An exposed strand edge offers backbone hydrogen bonds, but a binder can use them only if its side chains also suit the surrounding mix of greasy and charged groups. That is the problem at this site on TonB, an energy transducer from Alphaproteobacteria. Every structure and outcome here is a computed prediction, with no binding measured.

Target sequence: AQQAAQASAPAAPTARRGAADGLDVSAPPGASRNYAAKVRSWLYAHKIYPRRARMRHEEGRVQVRFVIDRAGVLIEGVIIQGSGNGALDEEAAAMMRRASPFPKAPGDVPGERIEFVAPIEFILPV

Starting nanobody: QVQLVESGGGVVQTGDSLMLSCTVSGHTSSVNAVGWFRQTPRKQREFVAAIMWLLGTTIYGNSVKGRFTVSRDNAKNMVYLRMNSLKPEDTAVYFCAVIVNSPILTGTPEEYDYWGQGTQVTVSS

This is the structural model for those sequences.
Amino acid sequence: AQQAAQASAPAAPTARRGAADGLDVSAPPGASRNYAAKVRSWLYAHKIYPRRARMRHEEGRVQVRFVIDRAGVLIEGVIIQGSGNGALDEEAAAMMRRASPFPKAPGDVPGERIEFVAPIEFILPV
Amino acid sequence: QVQLVESGGGVVQTGDSLMLSCTVSGHTSSVNAVGWFRQTPRKQREFVAAIMWLLGTTIYGNSVKGRFTVSRDNAKNMVYLRMNSLKPEDTAVYFCAVIVNSPILTGTPEEYDYWGQGTQVTVSS
């Protein structure tokens, strides 16, 4: 099988992760989870199933990690686990680009840069 | 607008180490990520490793994780690929490539805007 590019972040200052939300800040957990959910929902609202992949009934999952500044501007977007499908991986990159700027960081979420880990699912209805 | 030159290729033995260099020149302020890919005559191009220009975040292909290290020297506008524990299956032409004007780090070759000419690495038994 084709081995997709996989990441190991050399500097993992926010490698601590809970569930798929991936937010690792020093704010109280509730505040961080609310913001993480908002950011993730915002990202998913920008997903466009690639037409070629849809026509070929290609499904997959792409794991991404991204960093935004306090204004929500995308600083870094990483495909840490590709789907094995180039069109889906390209869409994952594109949707991170289109989603910028993300919702602004609230005052009770600290840090100049905020990191998120999220799965992007490409699943077709029956 | 961005030029890339690989160097450091050669013939080595199984188990040896080798370091490749990629010199990045031209409009380097637009560079966001530098990646290494490899190509053999009978296989499709394979992702090896990549590094974010400013933040230094790295990702690796599964076949090289734990053996290869990508790094950057900001003062010299160079990116390095240190290849340890080389195997015959690592034999390939190695290319460096850059992503410009997008803060994306990926192993997807279609995202890379400029490519070097490649350097041959041959690992003998």
């Amino acid at each position: 099988a084709q081995q997709a590019a996989q990441a190991s972040a050399p500097a993992a200052p926010t490698a601590r992760r809970g569930a798929a939300d991936g937010l690792d800040v020093s704010a109280p957990p509730g505040a961080s989870r609310n913001y993480a959910a908002k950011v993730r929902s915002w990202l998913y609202a920008h997903k466009i199933y690639p037409r070629r992949a849809r026509m070929r009934h290609e499904e997959g999952r792409v794991q991404v990690r991204f960093v935004i500044d306090r204004a929500g501007v995308l600083i870094e977007g990483v495909i840490i686990q590709g789907s094995g499908n180039g069109a889906l991986d390209e869409e994952a990159a594109a949707m991170m680009r289109r989603a910028s700027p993300f919702p602004k960081a609230p005052g009770d979420v600290p840090g100049e840069r905020i990191e998120f880990v999220a799965p992007i699912e490409f699943i077709l209805p029956v | 607008q961005v030029q890339l030159v690989e160097s450091g290729g050669g013939v080595v033995q199984t188990g040896d180490s080798l370091m490749l260099s990629c010199t990045v020149s031209g409009h380097t302020s637009s560079v966001n990520a530098v990646g290494w890919f490899r190509q053999t005559p009978r296989k499709q191009r394979e992702f090896v490793a990549a590094i974010m220009w400013l933040l230094g975040t790295t990702i690796y292909g599964n076949s090289v994780k734990g053996r290869f290290t990508v790094s950057r020297d900001n003062a010299k506008n160079m990116v390095y690929l240190r290849m340890n524990s080389l195997k015959p299956e690592d034999t390939a032409v190695y290319f460096c490539a850059v992503i410009v004007n997008s803060p994306i780090l990926t192993g997807t070759p279609e995202e890379y805007d400029y490519w070097g000419q490649g350097t041959q690495v041959t690992v003998s038994s």

Numbering runs sequentially along each chain, not by an antibody scheme. Mutations are always in the nanobody, and each trial modifies the baseline, the best design so far.

## Trial 1

Binder P103, in CDR3, rests against target L74 and I75 and shares a backbone hydrogen bond with target G77. Does P103I improve predicted binding?

No, it makes it worse. The variant has no reliable placement, perhaps because proline's rigidity helps this version of the loop.

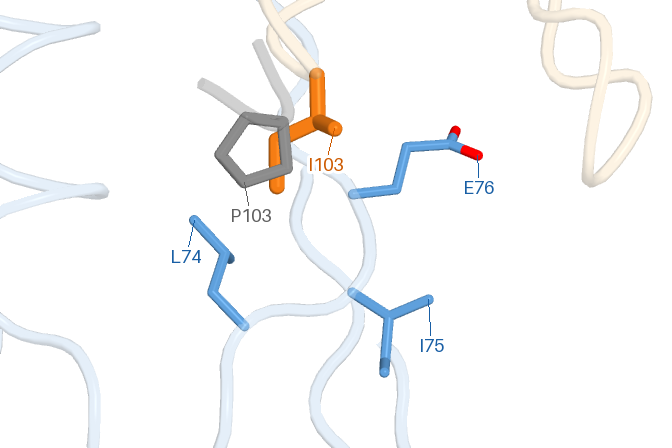
P103I beside target L74, I75 and E76, with the old side chain gray, the new one orange and target residues blue. Here and below, any dashes link polar atoms that lie close in one sampled model; a bond that most other predictions lack is treated as absent in the text.

## Trial 2

Binder P103 and L105 pair with the target backbone, L105 also touches target V78, and binder G107 has no steady partner. Do P103F, L105N and G107Y compromise predicted binding?

Yes, severely. No dependable complex emerges, and the blame cannot be divided among the three.

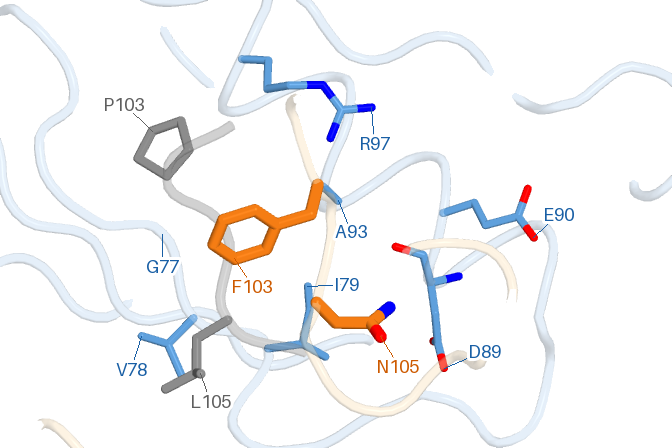
P103F and L105N overlaid on the earlier pose, near target G77, V78 and I79.

## Trial 3

In CDR2, L55 and T57 touch target E76, T57 through a hydrogen bond, while binder P103 lies against target L74 and I75. Is the L55H, T57K, P103F variant a predicted upgrade or downgrade?

A large downgrade. Lysine could in principle pair with glutamate, but the modelled position is too uncertain to show it.

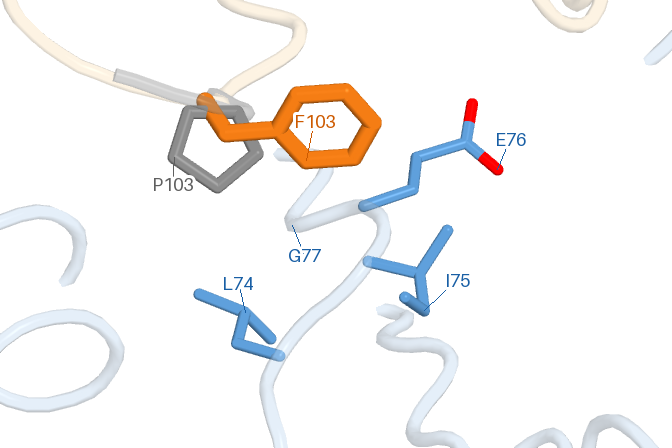
P103F overlaid on the earlier pose, beside target L74 through G77.

## Trial 4

Binder L55 touches target E76, binder I104 nestles against target G77, M96 and R97, and binder G107 makes no lasting contact. Do L55F, I104V and G107L improve modelled binding?

No, they make it far worse. Without a trustworthy pose, the cause stays open.

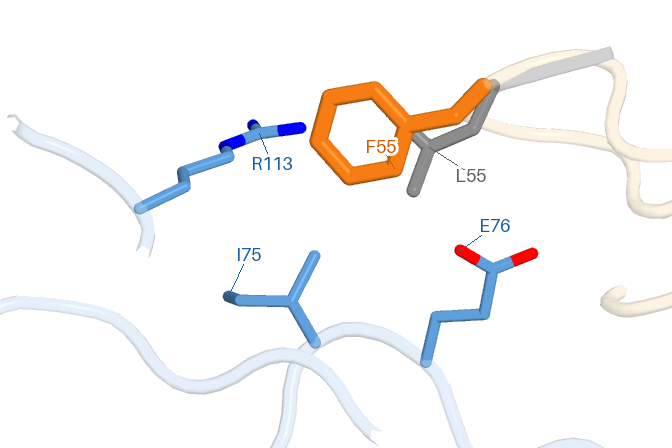
L55F near target I75, E76 and R113.

## Trial 5

Binder I104 spans the target's strand at G77 and its helix at M96 and R97. Does I104V alone compromise predicted binding?

Yes, greatly. The nanobody no longer docks convincingly. Valine is one carbon smaller, so the starting interface may depend on isoleucine's reach.

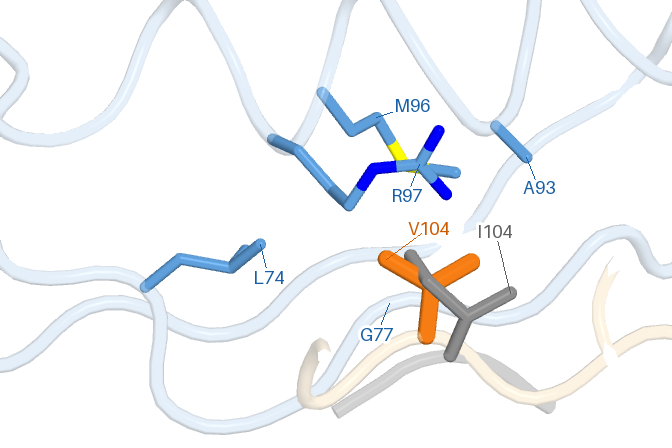
I104V among target G77, A93, M96 and R97.

## Trial 6

Binder I59 grazes target V78 and I79, binder L105 pairs with that strand, and binder E110 sits near the like-charged target E90. Is the I59N, L105Y, E110A variant an expected upgrade or downgrade?

A steep downgrade, with no clear binding arrangement. Any relief of charge repulsion is apparently outweighed.

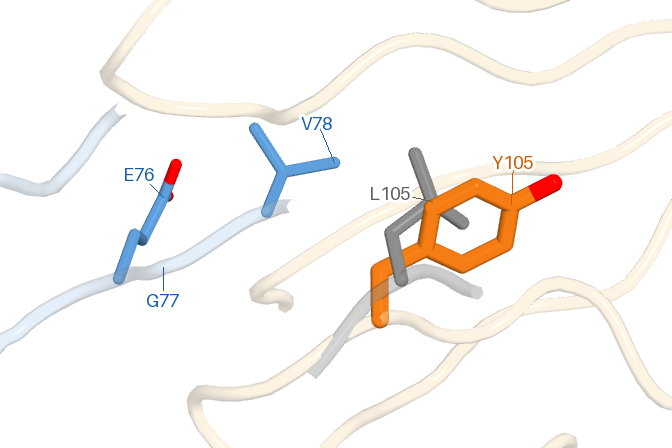
L105Y beside target E76, G77 and V78.

## Trial 7

Binder L55 and T108 touch target E76 and E90 respectively, and binder E111 forms a salt bridge with target R97. Do L55F, T108R and E111D improve predicted binding?

No, it is much worse, so the starting design remains the baseline. Arginine near target E90 looks attractive, but no credible pose supports that pairing.

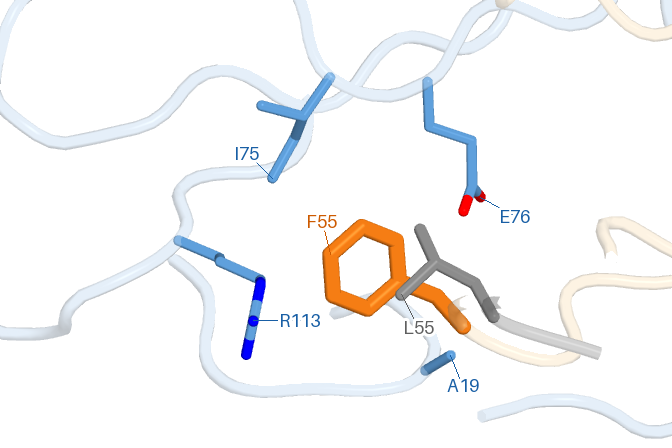
L55F near target I75, E76 and R113.

## Trial 8

Binder M52 leans on target E76, binder P103 meets target L74, I75 and G77, and binder G107 lacks a steady contact. Do M52S, P103I and G107S compromise predicted binding?

No, they improve it, and all three enter the baseline. Binder S52 hydrogen bonds to target E76, while binder I103 keeps proline's contacts and S107 stays unengaged. The pose shifts, bringing binder L55 to target V67 and binder I104 to target I79. Binder E111 loses its salt bridge and replaces E110 near target E90.

Since P103I alone hurts, one or both serines probably matter. A hydroxyl plausibly suits the target's carboxylate better than methionine does, though M52S is not isolated.

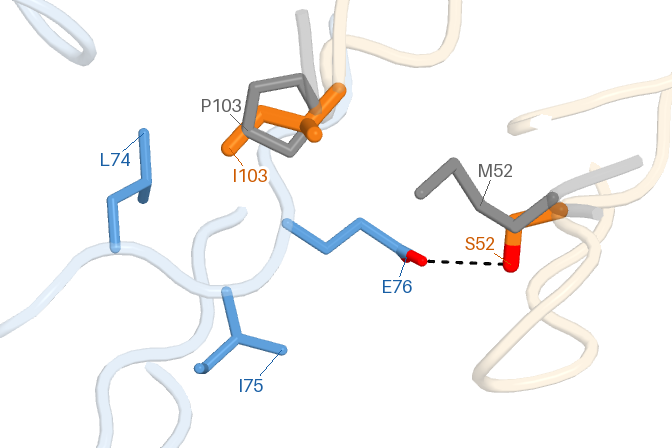
P103I and M52S with target L74, I75 and E76.

## Trial 9

Binder T57 hydrogen bonds to target E76. For predicted binding, is T57S an upgrade or a downgrade?

An upgrade, and it is carried forward. Serine keeps the bond, so the contacts do not explain the gain. Shedding the methyl group may let the hydroxyl settle more comfortably.

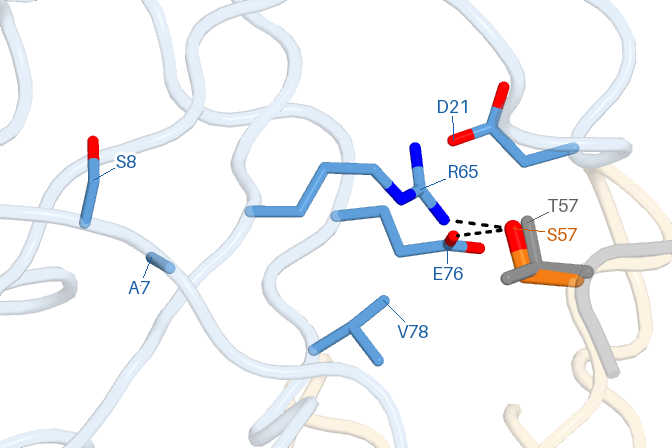
T57S near target R65, E76 and V78.

## Trial 10

Binder I104 now touches target G77, I79, A93, M96 and R97. Does I104V improve modelled binding in this setting?

No, it makes it worse. The pose moves, and valine retains target G77, A93 and M96 but loses I79 and R97, suggesting a looser fit between strand and helix.

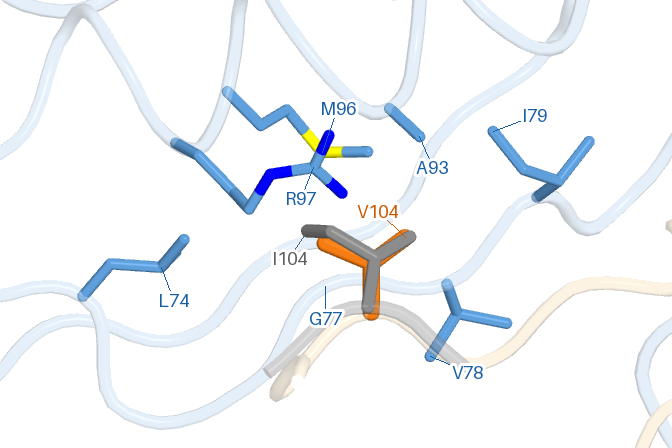
I104V amid target G77, I79, A93, M96 and R97.

## Trial 11

In CDR2, W53 has no steady contact and L54 only brushes target I75 and R113, while binder I104 lies between strand and helix. Do W53R, L54K and I104V compromise predicted binding?

No, they are an improvement and form the new baseline. Binder V104 touches target G77, I79, A93 and M96. Binder R53 stays unengaged, and K54 merely grazes target I75.

Comparison with trial 10 credits the CDR2 pair, although its contacts do not explain why. Replacing two hydrophobic residues with basic ones might alter the loop's shape or complement nearby target E76.

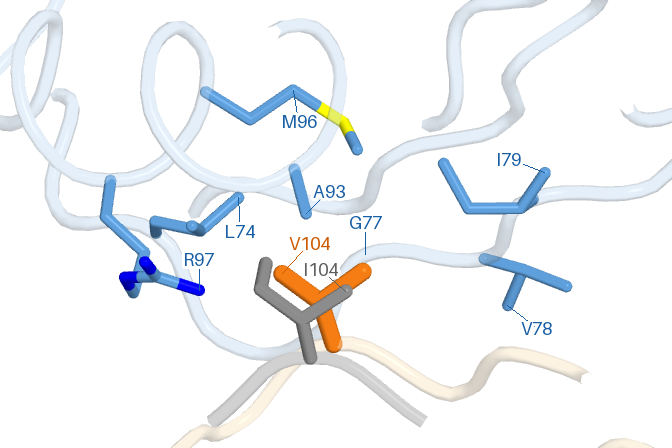
I104V with target G77, I79, A93 and M96.

## Trial 12

Binder S57 offers its hydroxyl to target E76. Is S57V a predicted upgrade or downgrade?

A large downgrade. Valine touches target V78 instead, and binder V104 and T106 both lose target I79. The missing hydrogen bond probably matters, with effects that spread to CDR3.

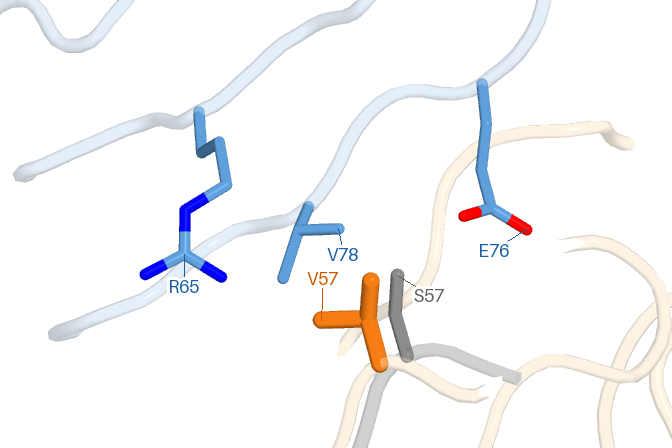
S57V beside target R65, E76 and V78.

## Trial 13

Binder I59 skims target V78 through I80, binder S102 hydrogen bonds to target R97, and binder V104 sits between strand and helix. Do I59M, S102W and V104Y improve expected binding?

No, they make it far worse, leaving no reliable pose. Two aromatic side chains may overcrowd this space, but neither is tested alone.

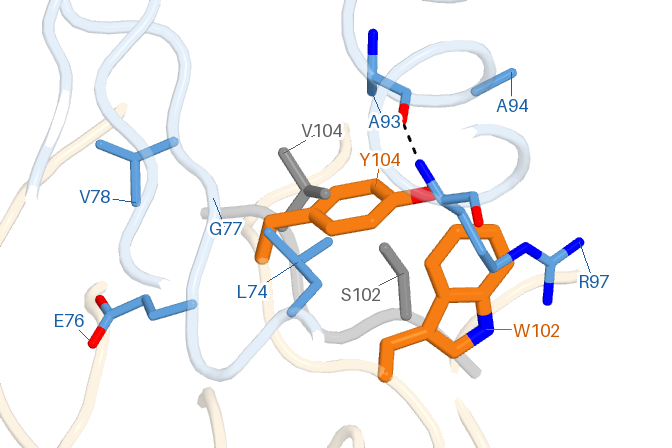
V104Y and S102W near target G77, A93 and R97.

## Trial 14

Binder L55 lies against target V67, E76 and R113. Binder I103 and L105 pair with the strand and touch target L74 and V78 respectively. Do L55S, I103N and L105Y compromise predicted binding?

Yes, heavily. The nanobody's placement becomes uncertain, plausibly because three aliphatic contacts turn polar or bulky at once.

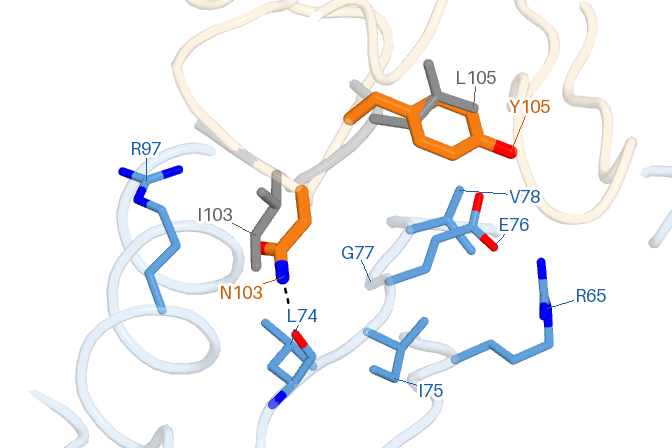
L105Y and I103N along target L74 through V78.

## Trial 15

Binder L55 contacts target V67, E76 and R113. Is L55F alone a modelled upgrade or downgrade?

A downgrade. Phenylalanine trades target V67 for I75, which binder I103 now also touches. The flat ring seems to fit less well than branched leucine.

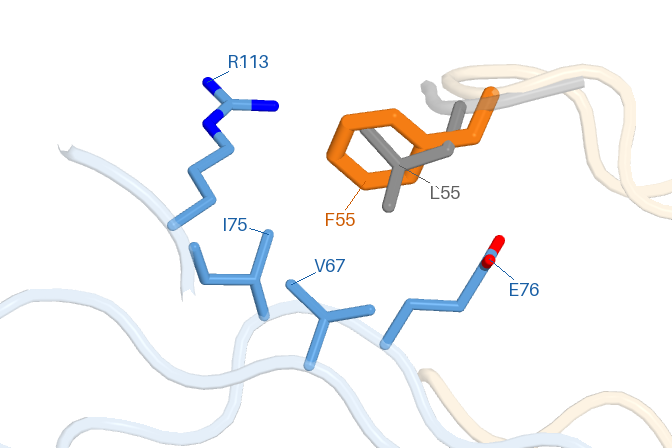
L55F among target V67, I75, E76 and R113.

## Trial 16

Binder T58 scarcely reaches target R65, binder I103 meets target L74 and G77, and binder E111 lies near the like-charged target E90. Do T58E, I103V and E111D improve predicted binding?

No, they worsen it. In a shifted pose, neither new acid has a steady partner. Binder V103 adds target I75 and E76, and binder V104 swaps target I79 for R97. Hydrogen bonds from binder S102 to target R97 and from binder L105 to target I79 disappear, which may outweigh the added packing.

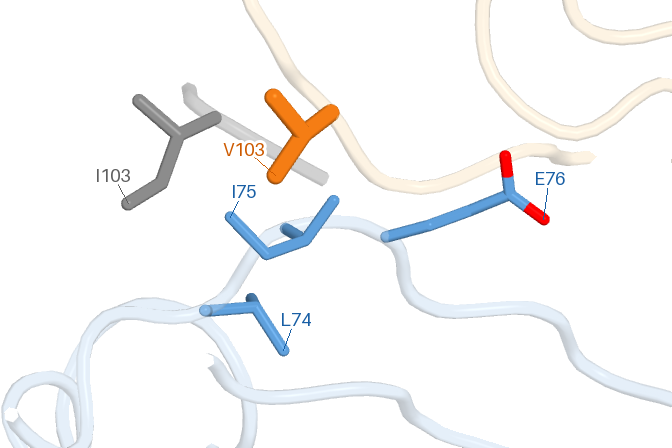
I103V beside target L74, I75 and E76.

## Trial 17

Binder S57 bonds to target E76, binder I103 rests on target L74, and binder T108 brushes target D89 and E90. Do S57T, I103V and T108S compromise computed binding?

Yes, badly. Binder T57 keeps the bond, V103 adds target I75 and E76, and binder S108 grazes target E90. However, binder V104, L105 and T106 all lose their hold on target I79, a likely contributor.

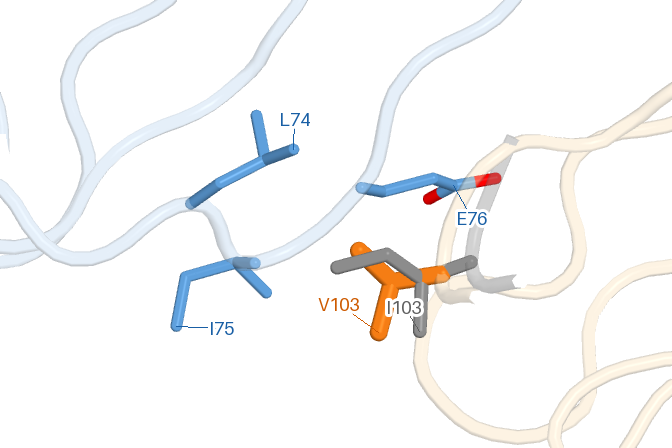
I103V with target L74, I75 and E76.

## Trial 18

Binder L55 and S57 both meet target E76, L55 also reaches target V67 and R113, and binder I103 touches target L74. Is the L55F, S57T, I103V variant a predicted upgrade or downgrade?

A large downgrade. Binder F55 again exchanges target V67 for I75. Binder T57 and V103 gain strand contacts, but V104 loses target I79. Phenylalanine and threonine each fare worse at these positions in single comparisons, so their costs may accumulate.

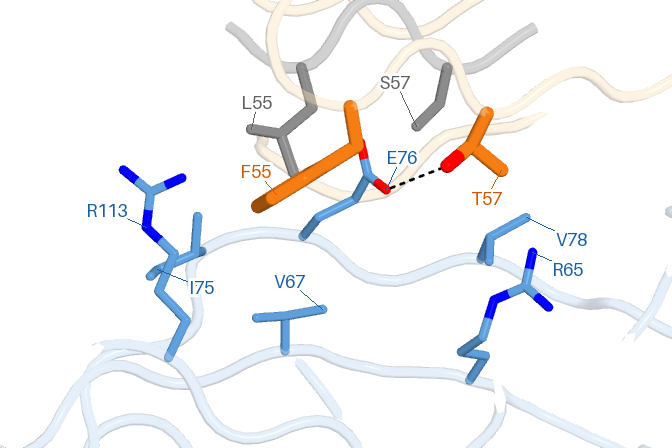
L55F and S57T near target V67, I75, E76 and V78.

## What the target favors

The best design comes from trial 11 and carries M52S, W53R, L54K, T57S, P103I, I104V and G107S. It is predicted to bind far better than the start, with a well-defined interface.

Final sequence: QVQLVESGGGVVQTGDSLMLSCTVSGHTSSVNAVGWFRQTPRKQREFVAAISRKLGSTIYGNSVKGRFTVSRDNAKNMVYLRMNSLKPEDTAVYFCAVIVNSIVLTSTPEEYDYWGQGTQVTVSS

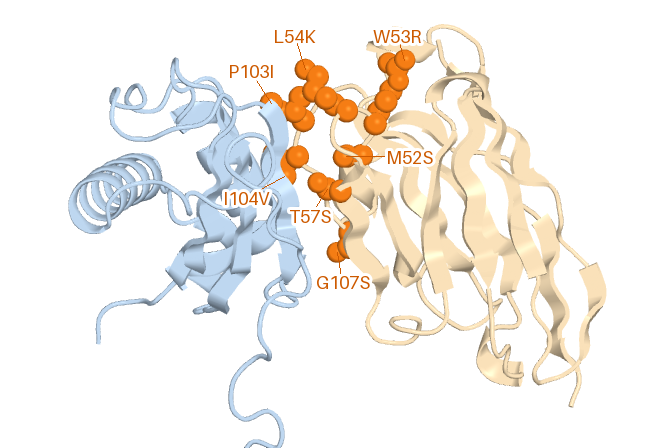
The final complex, with the target pale blue, the binder pale orange and side chains that differ from the start as orange spheres.

The predictions favor a CDR3 that lies along the target's strand, with binder I103 and L105 bonding to the backbone at target G77, and L105 also at target I79. Moderately sized aliphatic side chains suit binder positions 103 to 105, although valine at 104 comes out ahead only alongside R53 and K54. On either side, binder S102 bonds to target R97 and binder T106 touches target I79.

In CDR2, the predictions favor serines at 52 and 57 to bond with target E76, and leucine at 55 against target V67, E76 and R113. They disfavor losing the hydroxyl at binder position 57, phenylalanine at 55, and combinations that put aromatics at 102 to 105. Binder E110 and E111 remain near target E90, so that like-charge pairing appears tolerable, whereas every variant seen to give up contact with target I79 is predicted to bind worse, even when it gains packing elsewhere.